The target is the Forkhead-associated protein from Mycobacteriaceae.

Target sequence: MGQPESHERDSSIIVDLSEAAMHMYTAAIDALPFAEDRKFHKRADVVLSGMRKLRAALTDAASTNRPSPAVIVALSNVRRRYDALMEHAAAAPGSSLGQQLYVTRVHAKLSANEVANGAGLRADLLDELEAGETPTDEDAAKIKDAIAALGGVPGTEHLQPVPEPQEPEPEVHEEPADEHVNGWDESLVTEHAG

Starting antibody Fv: VH: QVQLVQSGAEVKKPGASVKVSCKASGYTFTDAEMNWVRQATGQGLEWMGWIDPDDGKTGYAQKFQGRVTMTRNTSISTAYMELSSLRSEDTAVYYCARTLIWTRTSYMDYWGQGTTVTVSS VL: QSVLTQPPSVSAAPGQKVTISCSGSSSNIGRFGVSWYQQLPGTAPKLLIYDNSKRASGIPDRFSGSKSGTSATLGITGLQTGDEADYYCGTLDGSPSSADVFGGGTKLTVL

A model of the two together, with the target as the first chain:
């Protein structure tokens, strides 16, 4: 009786701790700036780092010969939130190659070992890259090739600079009687002038 | 108490460079970005760029790209802005201003006293 | 000119209310939080309002901020002669890359 209760108590403790931690991480994710904010990556990386540690702990708990269903569900929830934030970060301006490789690999449903073997990379390099390590120039070229071969980062195919004015159109402020510096009917001319 | 103390006024000739310092105290220097903002006499505020003191990453306003360099020395909690190829139009007061990293939105909550740079032949 | 448009000047008598507008676009005010700065003559700017409507530490509640769409407003009630200053709005502009932008400034005169 005590041995089954002790095993279930240990699994319940890690699940309860995971739920408490994920409440905190969810609040931190909700407080992140927009991805175009230069603070985004630094802020997101702190949350991602914490969730990687939680994912590792739950993965260890799930690697016993009979992991509880609650541990499996907790691990699935952490993975889902982690992958969602990684996808958001990888699509953001200034994302690392490691983030880009991670999300393209996960979308292709390939393991880190499978991608490392196919790209000619050290197997443990992918974990280092996911954690933010900067690759060598040689490895960076292989990483870019792997990303392209796996279809590119999801959700970035439509991200291109939109031509836009750097400033609002100037207003002639020193000529109050004539609000238009070219104060004639420009409808025909302006529409044809580029 | 947060305080940003800048270096003293500078008089420069066209074509020279100027390097303004901003020493921070009263907070963890690497918890905030440092911005540089200038203001010509009778004019508005003009953002020049930022530096993240933790990793040294920078971003510059397009107008200053190629002429401005922002650096820092974390051991003395000091940020620097260097503007090269000075012209008379660069005559202005130069401010440092911090933006906390760990807030949802960005705003400059503390400013240095300003450094007057005069560029004249 | 400035990315954010402010009136060049406003005036009101002591004790009255004034508002200062700041007009931007979907790439700045429409997306990011707005801040307001006070610059007394001969001094550095000082933060008044951040995140559209939150007062900085030590700022009395007669200063208020709001945002609607791509425009922001600073309100000042109970005007005092010490409120004579230049006022700037500021925000991020995400187009094409994250940069800080300011309005052209509004000179407040208390008559």

The structures and binding effects described here may be plausible, but all are computed predictions and none has been measured.

Round 1 changes VH E to W at position 33 and VH D to Q at position 54, numbering sequentially along each chain. Predicted affinity is lower, so the starting design remains the baseline. VH E33 forms a salt bridge with target R38, and VH D54 forms one with target K42. The variant cannot be placed reliably, but losing both acids beside these basic residues is a plausible cost.

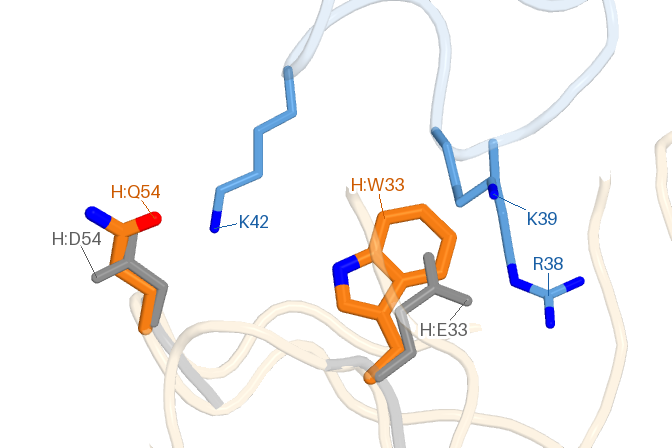
VH E to W at position 33 and D to Q at position 54 are overlaid on the baseline pose near target R38, K39 and K42, with old side chains gray, new ones orange and target residues blue. In every panel, a dashed line is a polar contact in that particular model; a bond that most other predictions lack is treated as absent in the text.

Round 2 edits VH W to F at position 102, and predicted affinity is lower. The tryptophan rests against target R43 and V46. The smaller ring may cover that surface less well, although there is no dependable pose to check.

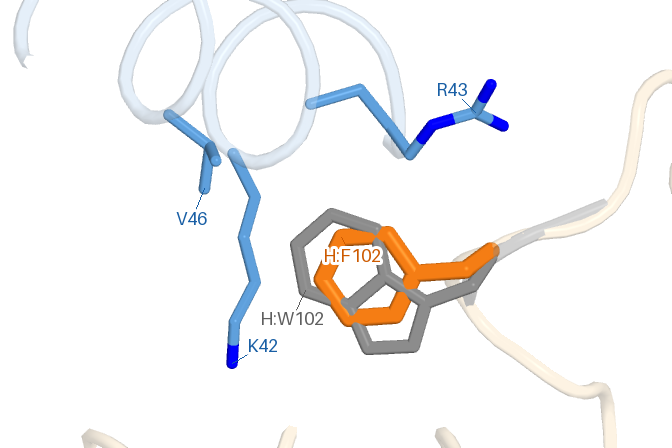
VH W to F at position 102 is overlaid beside target K42, R43 and V46.

In round 3, VL D to S at position 100 leaves predicted affinity about the same and is not kept. A salt bridge to target R38 becomes a hydrogen bond in a different pose, suggesting that a neutral polar partner can serve here.

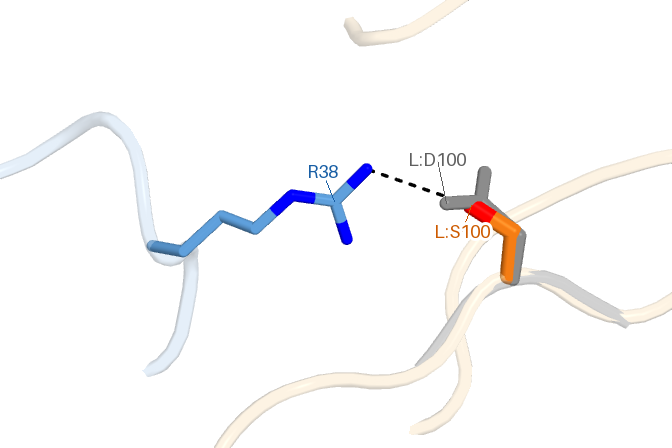
VL D to S at position 100 is shown with target R38.

Round 4 pairs VH W to A at position 102 with VH S to T at position 106. Predicted affinity is far lower, and no reliable pose emerges. Alanine removes the ring that meets target R43 and V46, while threonine adds a branch where serine hydrogen-bonds to target K39. Lost packing would agree with round 2, but either edit could contribute.

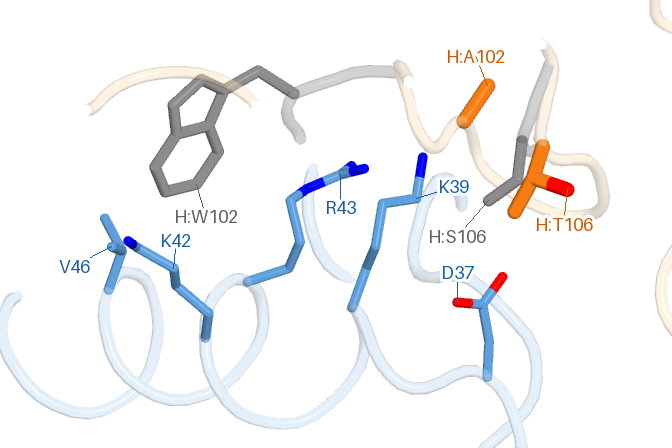
VH W to A at position 102 and S to T at position 106 are overlaid near target K39, R43 and V46.

Round 5 makes VH D to E at position 54 and VH I to E at position 101, giving much lower predicted affinity. The first edit lengthens the acid paired with target K42. The second puts a charge where isoleucine lies against target K42 and R43. Their long carbon stems may prefer a hydrophobic neighbor, but the variant's placement is uncertain and the two effects cannot be separated.

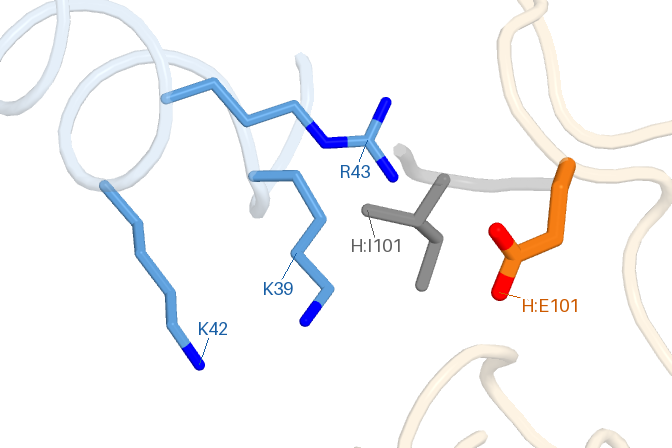
VH I to E at position 101 appears with target K39, K42 and R43.

Round 6 changes VH L to D at position 100. Predicted affinity is higher, and this design becomes the baseline. The pose is different, yet the residue keeps its backbone hydrogen bond to target K39. An acid may suit this basic stretch of the target, but no new side-chain contact explains the gain.

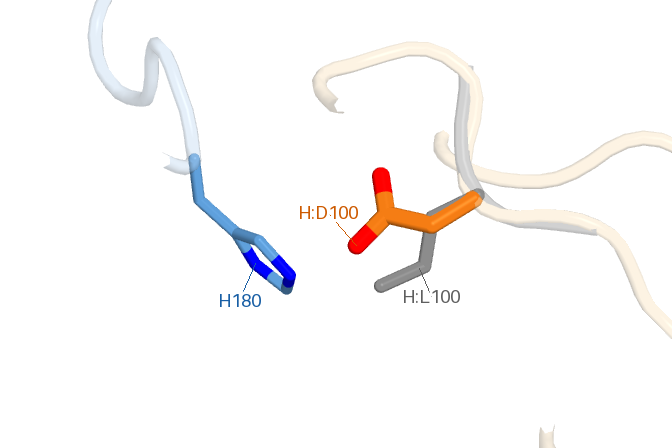
VH L to D at position 100 is shown with target H180.

Round 7 tries VH E to W at position 33 alone. Predicted affinity is essentially unchanged, and the baseline stands. In a different pose, tryptophan lies against target R38 and K39, perhaps making up for the lost salt bridge to R38. This casts suspicion on the VH position 54 edit in round 1, although the baseline has since changed.

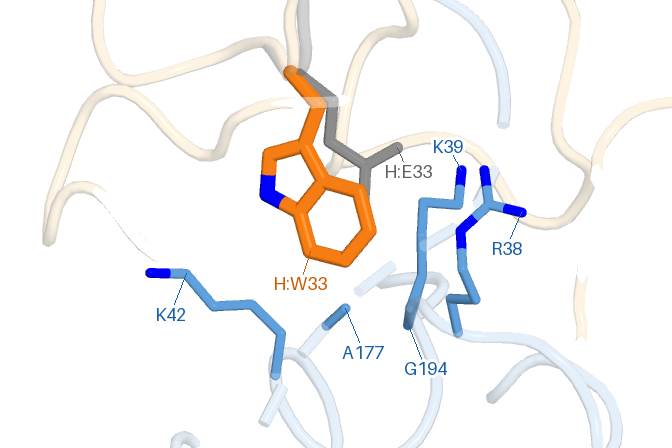
VH E to W at position 33 is drawn near target R38, K39 and K42.

With VH W to L at position 50 and VH W to I at position 102, round 8 has far lower predicted affinity. In the baseline, these rings contact target R38 and R43, respectively. Aromatic faces pair well with arginine, which smaller aliphatic groups may fail to match. The variant gives no trustworthy pose to confirm this.

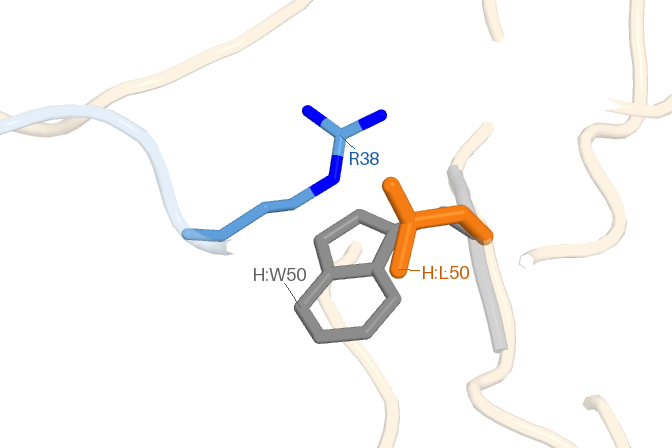
VH W to L at position 50 is overlaid beside target R38.

Round 9 combines VL I to V at position 29 with VL G to S at position 94. Predicted affinity is higher, and both edits join the baseline. VL position 29 has no consistent target contact before or after. VL S94 meets target E36, a contact glycine lacks, and a shift in pose brings VL S98 against target R38. These additions may explain the gain, though neither edit is tested alone.

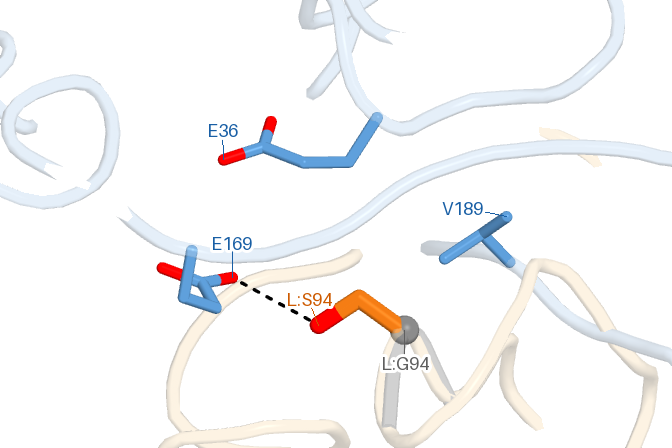
VL G to S at position 94 is shown with target E36, E169 and V189.

Round 10 edits VH T to N at position 105. Predicted affinity stays about level, so the baseline is retained. The backbone hydrogen bond to target K39 survives the change of side chain. The pose shifts and VL S98 loses its contacts with target R38, at no evident net cost.

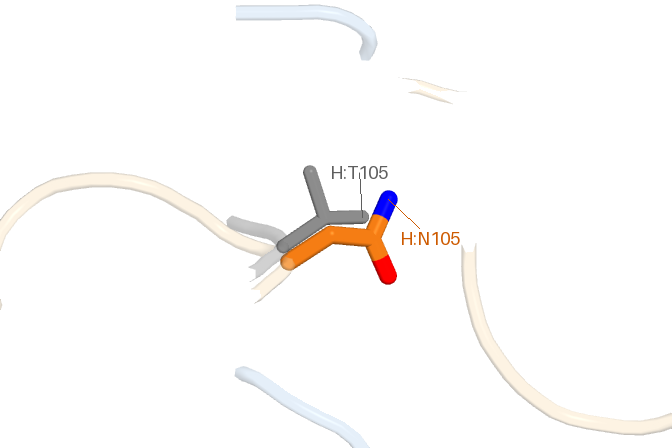
VH T to N at position 105 is shown with no target residue near enough to draw.

Round 11 makes VH T to I at position 99 together with VH T to N at position 105. The pair has higher predicted affinity and is carried forward. VH N105 keeps the backbone bond to target K39, while VH I99 grazes target R38 and K39, where threonine grazes only K39. Comparison with round 10 points to isoleucine as the useful edit, at least alongside asparagine. Such faint contacts explain little, and the different pose may matter more.

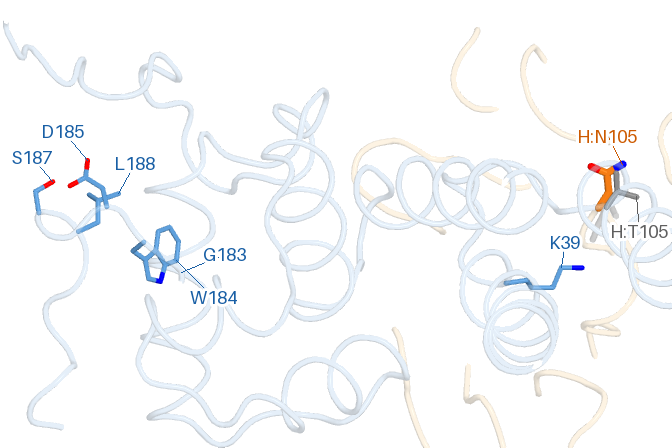
VH T to N at position 105 appears near target K39, W184 and D185.

In round 12, VH W to E at position 50 and VL F to N at position 32 leave predicted affinity much lower. The edits remove the rings resting on target R38 and F34, respectively, and the variant has no well-defined placement. An acid that could in principle pair with R38 does not appear to offset the combined loss.

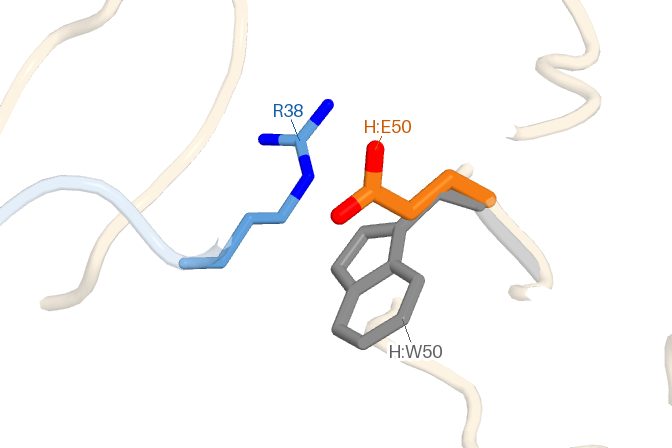
VH W to E at position 50 is overlaid next to target R38.

Round 13 changes VH R to E at position 104 and VH S to A at position 106. Predicted affinity is far lower. VH R104 hydrogen-bonds to the backbone of target D30 and L32 and lies against A31 and L32. Glutamate cannot donate such bonds and only skims the target, while VH position 106 makes marginal contact either way. As the pose shifts, VH I101 loses its backbone bond to target R43, and VL S98 lets go of target R38.

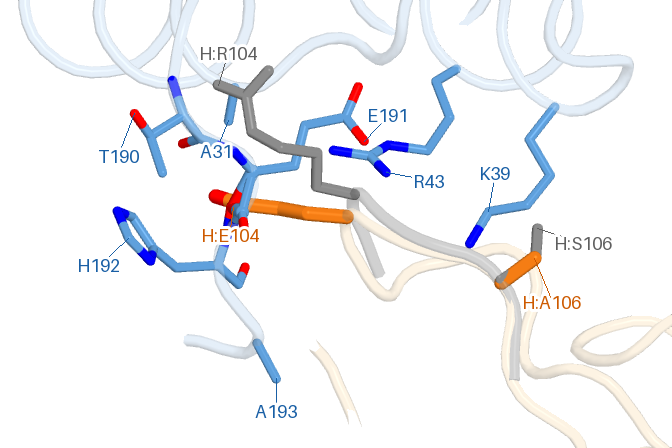
VH R to E at position 104 and S to A at position 106 are drawn near target A31, K39 and R43.

Round 14, VL L to F at position 92, gives much lower predicted affinity. Leucine contacts target D37, and the larger ring also reaches E36. In the shifted pose, VH S106 gains hydrogen bonds to target D37 and K39, but VH D100 and T103 lose theirs to K39. The added bulk seems to disturb contacts worth more than those it creates.

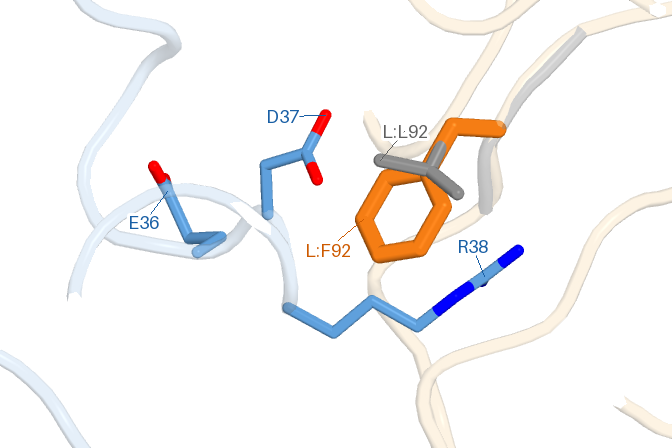
VL L to F at position 92 is shown with target E36, D37 and R38.

Round 15 pairs VH N to E at position 35 with VH R to L at position 104, and predicted affinity is far lower. The edits replace a hydrogen-bond partner of target R38 and the arginine that holds the backbone of target D30 and L32. Both could matter, and the variant yields no reliable structure to tell them apart.

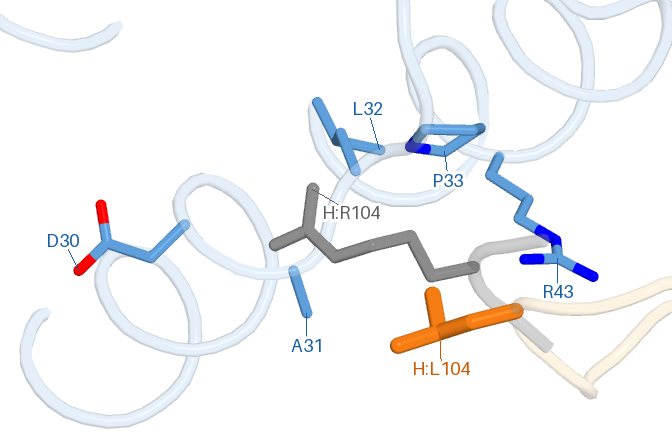
VH R to L at position 104 appears near target D30, A31 and L32.

Round 16 combines VH E to W at position 33 with VL F to D at position 32. The result is much lower predicted affinity. In a different pose, VH W33 trades the salt bridge for packing against target R38, K39 and K42. VL D32 gives up contact with target F34 and sets a negative charge near target D37. Since the tryptophan is tolerated on an earlier baseline in round 7, the VL edit is the likelier cause.

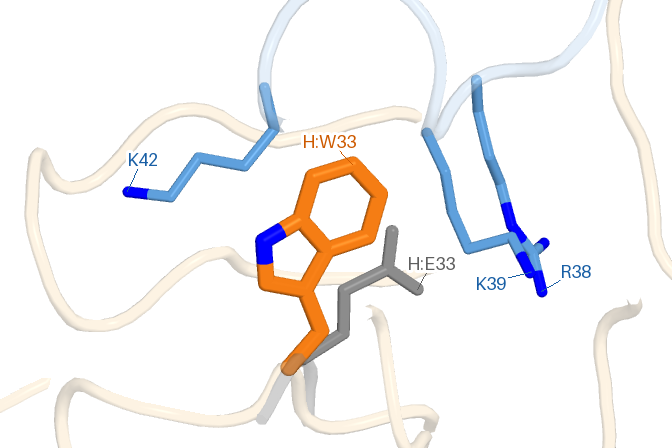
VH E to W at position 33 is shown with target R38, K39 and K42.

Round 17 edits VH R to P at position 104. Predicted affinity is lower. Proline only brushes the target, the bonds to the backbone of target D30 and L32 disappear, and VH I101 loses its backbone bond to target R43 as the pose shifts. This single edit supports the inference that losing the arginine also contributes in rounds 13 and 15.

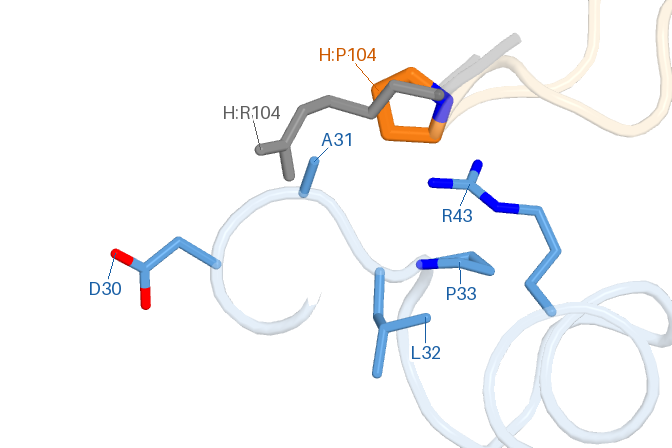
VH R to P at position 104 is drawn with target D30, A31, L32, P33 and R43.

The best design overall comes from round 11: VH: QVQLVQSGAEVKKPGASVKVSCKASGYTFTDAEMNWVRQATGQGLEWMGWIDPDDGKTGYAQKFQGRVTMTRNTSISTAYMELSSLRSEDTAVYYCARIDIWTRNSYMDYWGQGTTVTVSS VL: QSVLTQPPSVSAAPGQKVTISCSGSSSNVGRFGVSWYQQLPGTAPKLLIYDNSKRASGIPDRFSGSKSGTSATLGITGLQTGDEADYYCGTLDSSPSSADVFGGGTKLTVL

It carries VH T to I at position 99, L to D at position 100 and T to N at position 105, plus VL I to V at position 29 and G to S at position 94. Its predicted affinity is far higher than the starting design's, and its interface is modelled with moderate confidence.

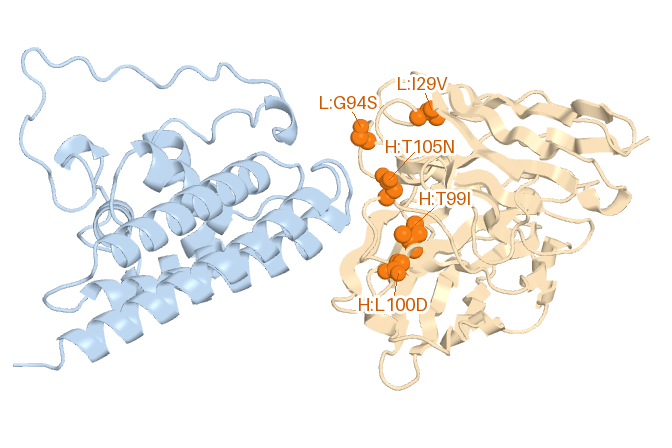
The whole final complex shows the target in pale blue and the binder in pale orange, with side chains that differ from the start as orange spheres.

The predictions favor a binder that meets the target's basic residues with both packing and polar contacts. Target R38 takes an aromatic ring at VH position 50, with polar partners at VH N35 and VL S98. Its salt bridges to VH E33 and VL D100 each appear replaceable when another contact takes over. Target K42 pairs with acids at VH positions 52 and 54, and the helical surface running to R43 and V46 suits hydrophobic VH I101 and the large ring of VH W102. Target K39 is held mostly by the backbone of the VH CDR3 loop, where isoleucine at position 99 and aspartate at 100 are favored. VH position 104 does best with arginine, a long donor that reaches the target backbone.

On VL, the predictions favor an aromatic at position 32 against target F34, leucine at 92 against target D37, and possibly serine at 94 against target E36. They argue against shrinking the tryptophans, replacing VH R104, enlarging VL L92 or placing an acid beside target D37. Basic as this site is, they give no support for trading its established packing contacts for more negative charge.